Sequence variants of a minibinder against a Chloroflexota HEPN protein

The target was a HEPN domain-containing protein from Chloroflexota, or possibly one domain of it.

Target sequence: MYLDHVRQSLESAASNIENDFYATSINRSYYAIFYAASVLLLTKDISRSKHGGVIAAFRQHFVKPGLIETEYSDIYGDVMEARVDSDYDMTFDADPTTAAERLVDARRFVERVIQYLQESEWL

Starting binder: MSEEEKERLRKKYGHDFRLFGFILDYFAERKDEESKKLYEEVEELREEAAEALKKVVDDEEARRKFDEITRKLLKIIAKHV

Predicted starting complex, target first:
Amino acid sequence: MYLDHVRQSLESAASNIENDFYATSINRSYYAIFYAASVLLLTKDISRSKHGGVIAAFRQHFVKPGLIETEYSDIYGDVMEARVDSDYDMTFDADPTTAAERLVDARRFVERVIQYLQESEWL
Amino acid sequence: MSEEEKERLRKKYGHDFRLFGFILDYFAERKDEESKKLYEEVEELREEAAEALKKVVDDEEARRKFDEITRKLLKIIAKHV
Repeated sequence: MYLDHVRQSLESAASNIENDFYATSINRSYYAIFYAASVLLLTKDISRSKHGGVIAAFRQHFVKPGLIETEYSDIYGDVMEARVDSDYDMTFDADPTTAAERLVDARRFVERVIQYLQESEWL
Repeated sequence: MSEEEKERLRKKYGHDFRLFGFILDYFAERKDEESKKLYEEVEELREEAAEALKKVVDDEEARRKFDEITRKLLKIIAKHV
């Protein structure tokens, strides 16, 4: 169930901030967005297995036609880049402020997806 | 202290201070009573952080106080965001 994974990812992101695991928190925030975007794609019978495929399909099918505002395309990109930096850039030092900002970003993205699903009567 | 170190402190604390406004915006856009109470709590923390911020370059105790206030904000975020 993708929506349960969204909730669990947000809870994990918050818990990891509390325990000083800021890079892990950013990773969890990213997965909340990834799962939420995957739910949107399923409303159009679209499924993607790769991270780049999900964000690309989200942008093509929801942002470009104006169903979801460009702000959320920017949020997705920003959190995805923060996750890449925390995983691969050995000089990147995840800080609590950045982790908290990415959690708020992820919460806003998830809430927009839920709003869309409610307005479209999928929920 | 060097001008380079003073600039480092300004950047660090300026960066951390922006979080208070960011979180205030998050709670302000919500309609429930809990978020309204949290907005007021965070605004009090922001005011305390703003006072400490005036002295962070020159006063180590102001830096410790600012960091303590920021930790309180992180706990609110972890619990309520």

All structures and outcomes here were computed, and no assay measured binding.

The first variant, H15V+I23V, scored below the starting design, which remained the reference. Binder H15 had hydrogen-bonded to target D95 and rested against T97, while binder I23 only grazed target V104. Valine cannot make that hydrogen bond, a plausible cost, but the variant had no reliable pose and the two mutations could not be separated.

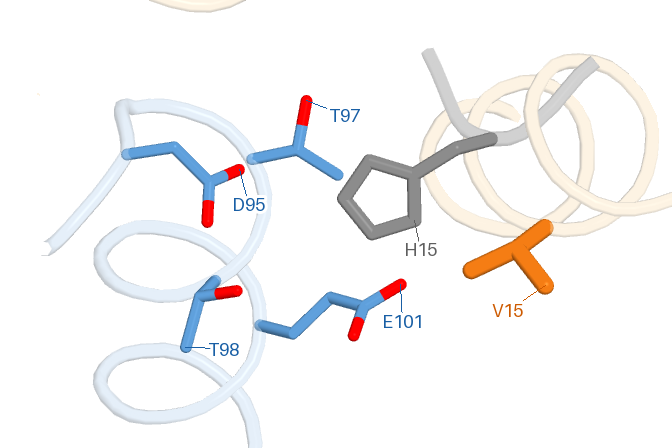
H15V beside target D95, T97, T98 and E101, with the old side chain gray, the new one orange and target residues blue. These views use one predicted model apiece and draw its polar contacts as dashes; the text follows the consensus of the predictions, so the two can differ.

F22M+E41Q+I69A scored level with the reference and was not kept. On the binder's first helix, methionine lay against target E101 and V104 as phenylalanine had, suggesting that the ring was dispensable. Binder positions 41 and 69 made no lasting target contact, before or after. Binder H15 lost its hydrogen bond to target D95 at no evident cost.

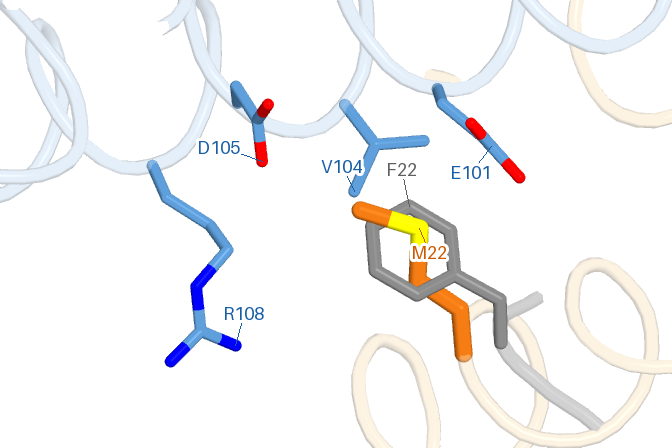
F22M with target E101, V104, D105 and R108.

E29D+A78R underperformed in silico. Binder E29 had formed a salt bridge with target R108, and A78, on the third helix, had lightly brushed target A14 and E18. The shorter aspartate may have fallen out of reach, or arginine may have been too bulky, but no dependable pose emerged to settle it.

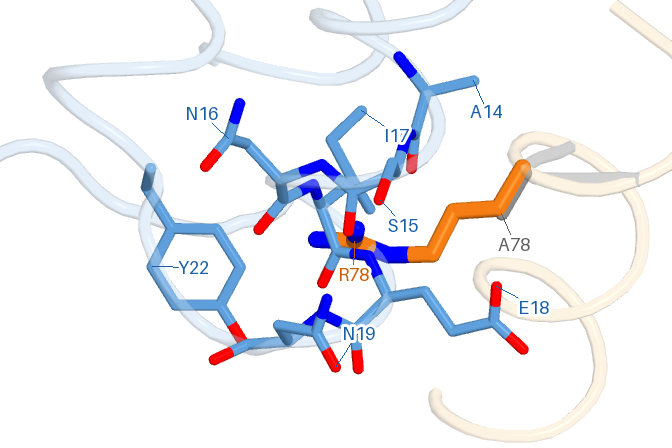
A78R, laid onto the reference pose, near target A14, I17, E18 and Y22.

Y26D was inferior by the score and left the binder's placement uncertain. The tyrosine had lain across target V104 and R107. Although aspartate could in principle pair with arginine, it offers little surface for covering a valine, so the ring's packing probably mattered more.

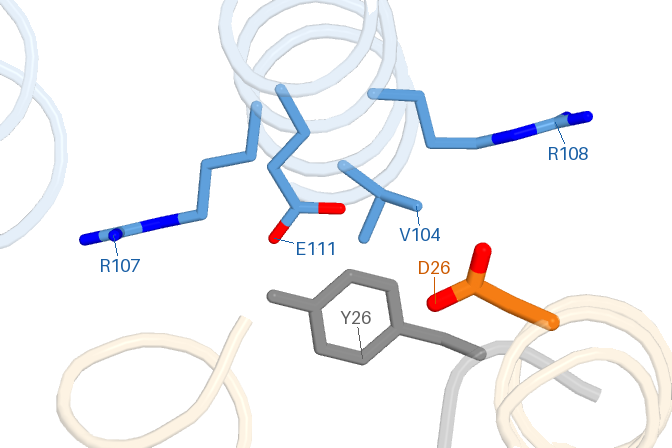
Y26D with target V104, R107, R108 and E111.

F22M+I69A made no appreciable difference to the score. Binder M22 again met target E101 and V104, and position 69 stayed clear of the target. Binder H15 lost its bond to target D95, and binder Y26 its contact with target V104. The contacts did not explain why these losses were tolerated, and the reference stood.

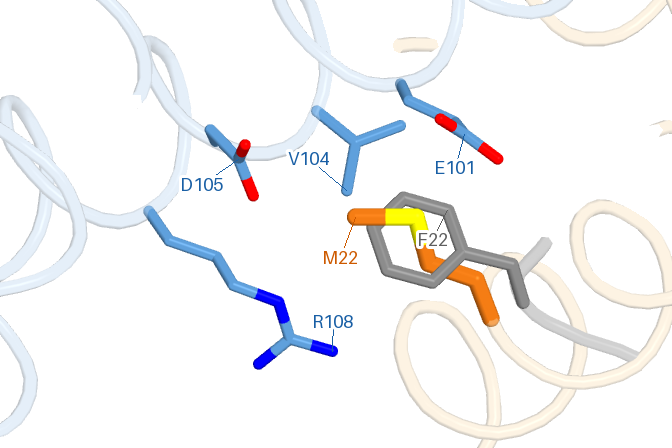
F22M beside target E101, V104, D105 and R108.

With E29Q+R30A, the modelled interaction got weaker. Binder E29 had paired with target R108, and R30, in the following loop, with target E111. Neutralizing both removed the charges needed for those salt bridges, and no convincing pose remained. At least one pairing was probably useful.

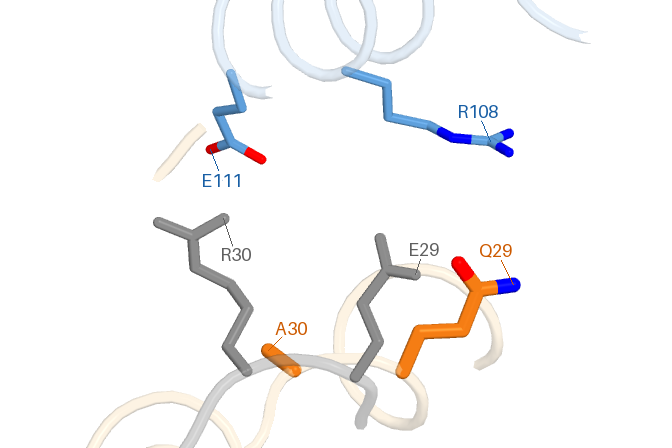
E29Q+R30A with target R108 and E111.

H15K scored far above the starting design and became the reference. Where histidine had hydrogen-bonded to D95, in a target loop, lysine formed a salt bridge. It kept the packing against target T97 and added a hydrogen bond to T98, while binder L74 picked up contact with target I17. A flexible, dependably positive side chain seemed to suit this acidic, polar corner better than a mostly neutral histidine.

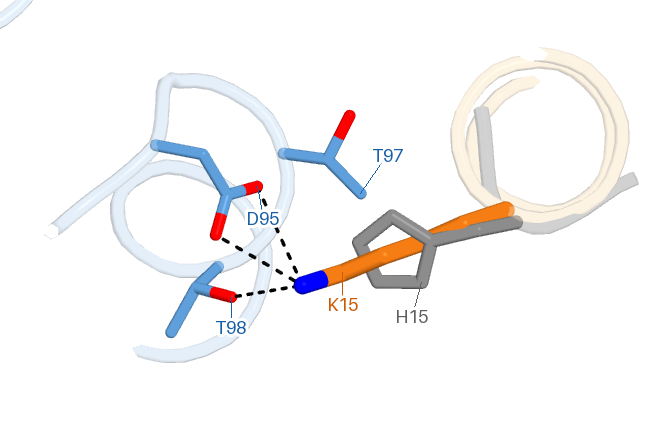
H15K with target D95, T97 and T98.

V81S was expected to reduce affinity and was dropped. The binder's terminal valine had nestled against target V104 and R107, with a backbone hydrogen bond to R107; serine hardly reached that arginine. The backbones of binder I77 and H80 bonded to it instead, and binder A78 settled against target E18, but binder Y26 lost its R107 contact. The new interactions apparently did not repay the lost nonpolar packing.

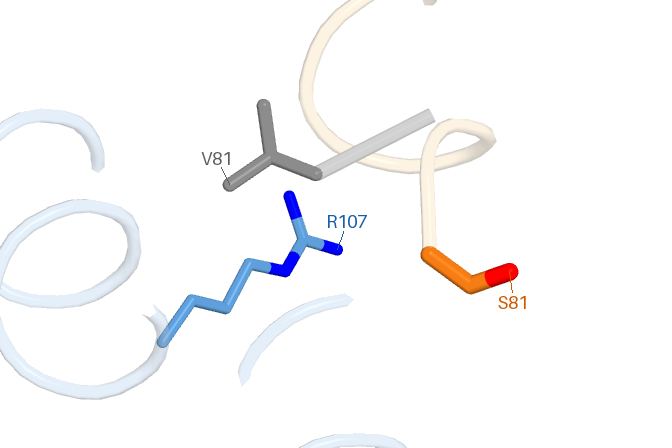
V81S near target R107, with the old binder laid onto the new pose.

L19P scored far below the reference, with no trustworthy pose. Leucine had reached from the binder's first helix onto target T97 and A100. Proline offers less hydrophobic reach and lacks the backbone NH that a helix needs, so it likely damaged both the contact and the helix presenting it.

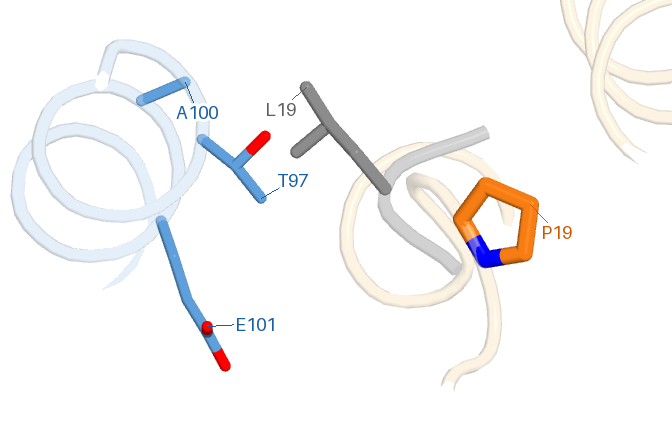
L19P with target T97, A100 and E101.

L74K also underperformed by a wide margin. On the binder's third helix, leucine had packed against target I17 and P96. Lysine kept P96 but left I17, forming a salt bridge with target D20 and both packing and hydrogen bonding with target Y22. Binder K15 and L19 gained backbone hydrogen bonds with target T97, and L19 met P96, but K15 lost its T97 packing and T98 bond. Even with binder D16 no longer close to the like-charged target D95, putting a charge on this hydrophobic patch seemed a poor trade.

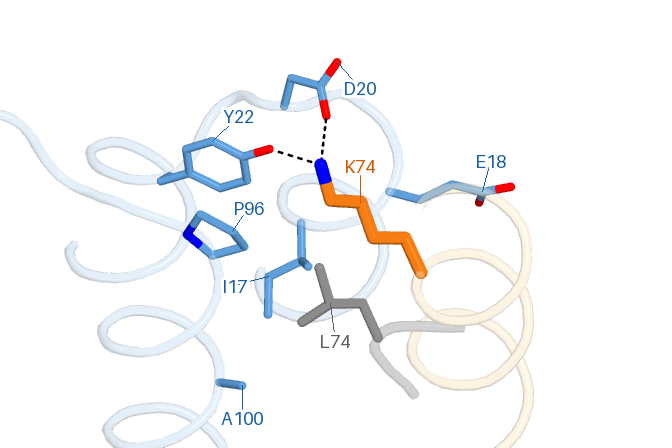
L74K with target I17, E18, D20, Y22, P96 and A100.

For F22R+Y26Q+V81E, the modelled interaction got much weaker and the pose was unresolved. All three original side chains had touched target V104, with F22 also meeting target E101, and Y26 and V81 meeting target R107. Making them all polar probably stripped away the valine's hydrophobic cover, though no single mutation could be blamed.

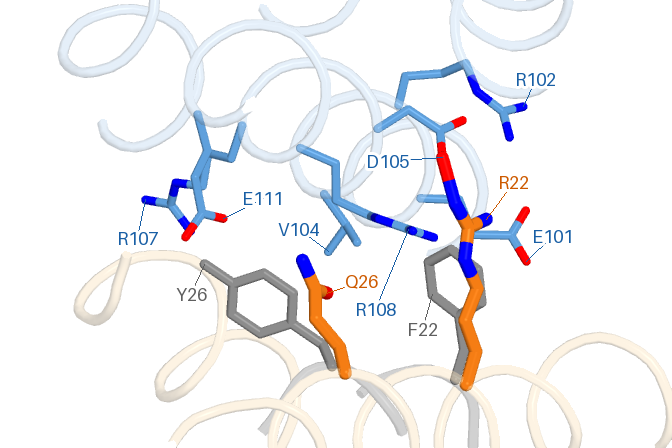
F22R+Y26Q with target E101, V104, R107 and neighboring residues.

K15R was far inferior by the score. Arginine kept lysine's contacts with target D95, T97 and T98 and added a salt bridge to E101, but it also came close to the positive target R102. Repulsion or the bulkier head group may have contributed, although the contacts did not fully explain so large a drop. Lysine stayed.

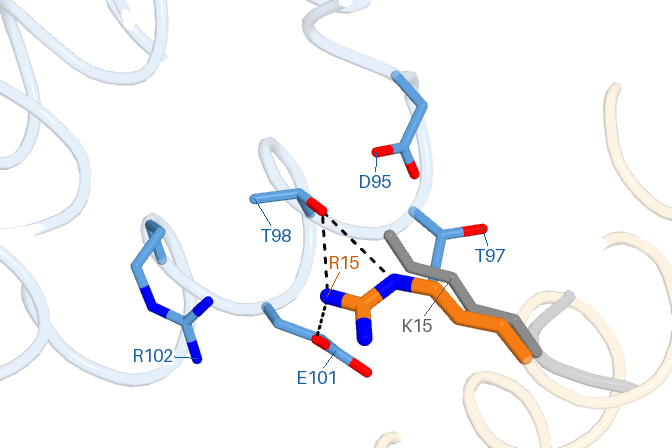
K15R with target D95, T97, T98, E101 and R102.

F22K+T70H outperformed the reference by a large margin in silico and replaced it. Binder K22 preserved phenylalanine's packing against target E101 and V104, presumably through its long carbon chain, and added a salt bridge to target D105 despite the nearby R102. Binder T70 had made no consistent target contact, whereas histidine rested on target P96 and hydrogen-bonded to T97. Either mutation, or both, could have supplied the gain.

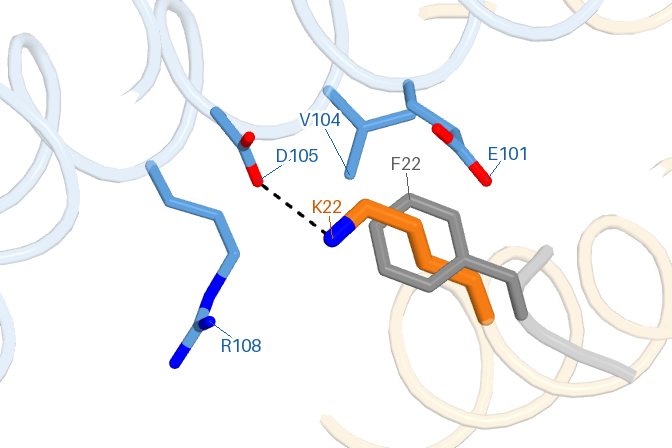
F22K with target E101, V104, D105 and R108.

V81S, tried on this new reference, scored below it. Serine again gave up valine's packing against target V104 and R107, and the backbones of binder I77 and H80 took over the hydrogen bonding to R107. Binder K22 lost contact with target V104, and binder Y26 with target R107. The repeat suggested that V81, which was retained, helped seat its neighbors too.

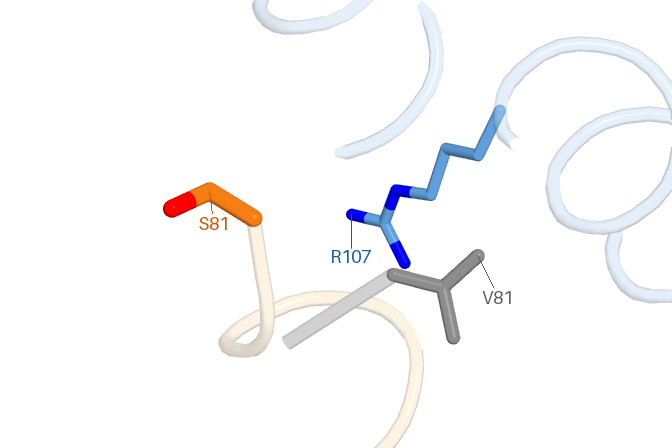
V81S beside target R107, with the old binder laid onto the new pose.

K22Y left the predicted affinity essentially unchanged, so lysine remained. Tyrosine packed against target E101, V104 and D105, swapped the D105 salt bridge for a hydrogen bond, and placed no positive charge near target R102. A positive charge was evidently not required at binder position 22.

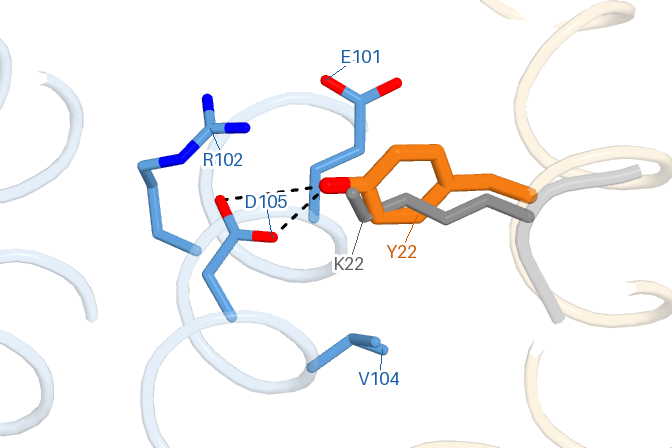
K22Y with target E101, R102, V104 and D105.

I77V+A78V+H80N was superior by the score and was carried forward. On the binder's third helix, V78 packed against target A14, I17 and E18, which alanine had only skimmed. Binder I77 had rested on target A100, but the shorter valine merely brushed A100 and L103, and position 80 had no stable contact in either form. Better filling at 78 was a plausible explanation, though no variant isolated it.

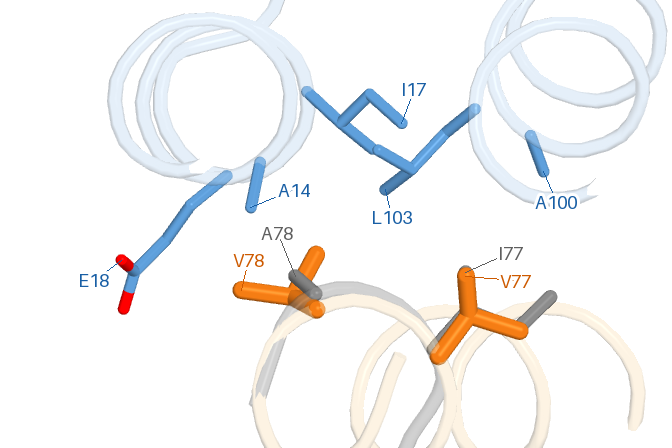
A78V+I77V with target A14, I17, E18, A100 and L103.

This variant was the best overall. Carrying H15K+F22K+T70H+I77V+A78V+H80N, it scored far above the start and had a confidently predicted interface.

Final binder: MSEEEKERLRKKYGKDFRLFGKILDYFAERKDEESKKLYEEVEELREEAAEALKKVVDDEEARRKFDEIHRKLLKIVVKNV

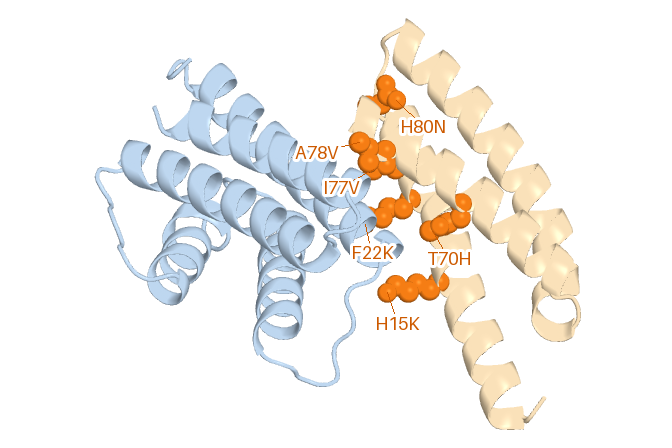
The final complex, with the target pale blue, the binder pale orange and side chains that differ from the start as orange spheres.

Overall, the predictions favored a hydrophobic center with matched charges at its edges. The center was binder L19 on target T97 and A100, L74 on target P96, and Y26 and V81 around target V104 and R107. Binder V78, a compact nonpolar residue, extended it to target A14, I17 and E18. At one edge, target D95 was best served by lysine at binder position 15, with binder D16 and H70 hydrogen-bonding to target T97. At the other, binder E29 and R30 complemented target R108 and E111. Binder position 22 accepted several side chains large enough to lie along target E101 and V104.

The predictions argued against arginine at binder position 15, proline at 19, aspartate at 26, lysine at 74, serine at 81, and neutralizing 29 and 30 together. A new salt bridge was no guarantee of improvement when it displaced packing or brought like charges together.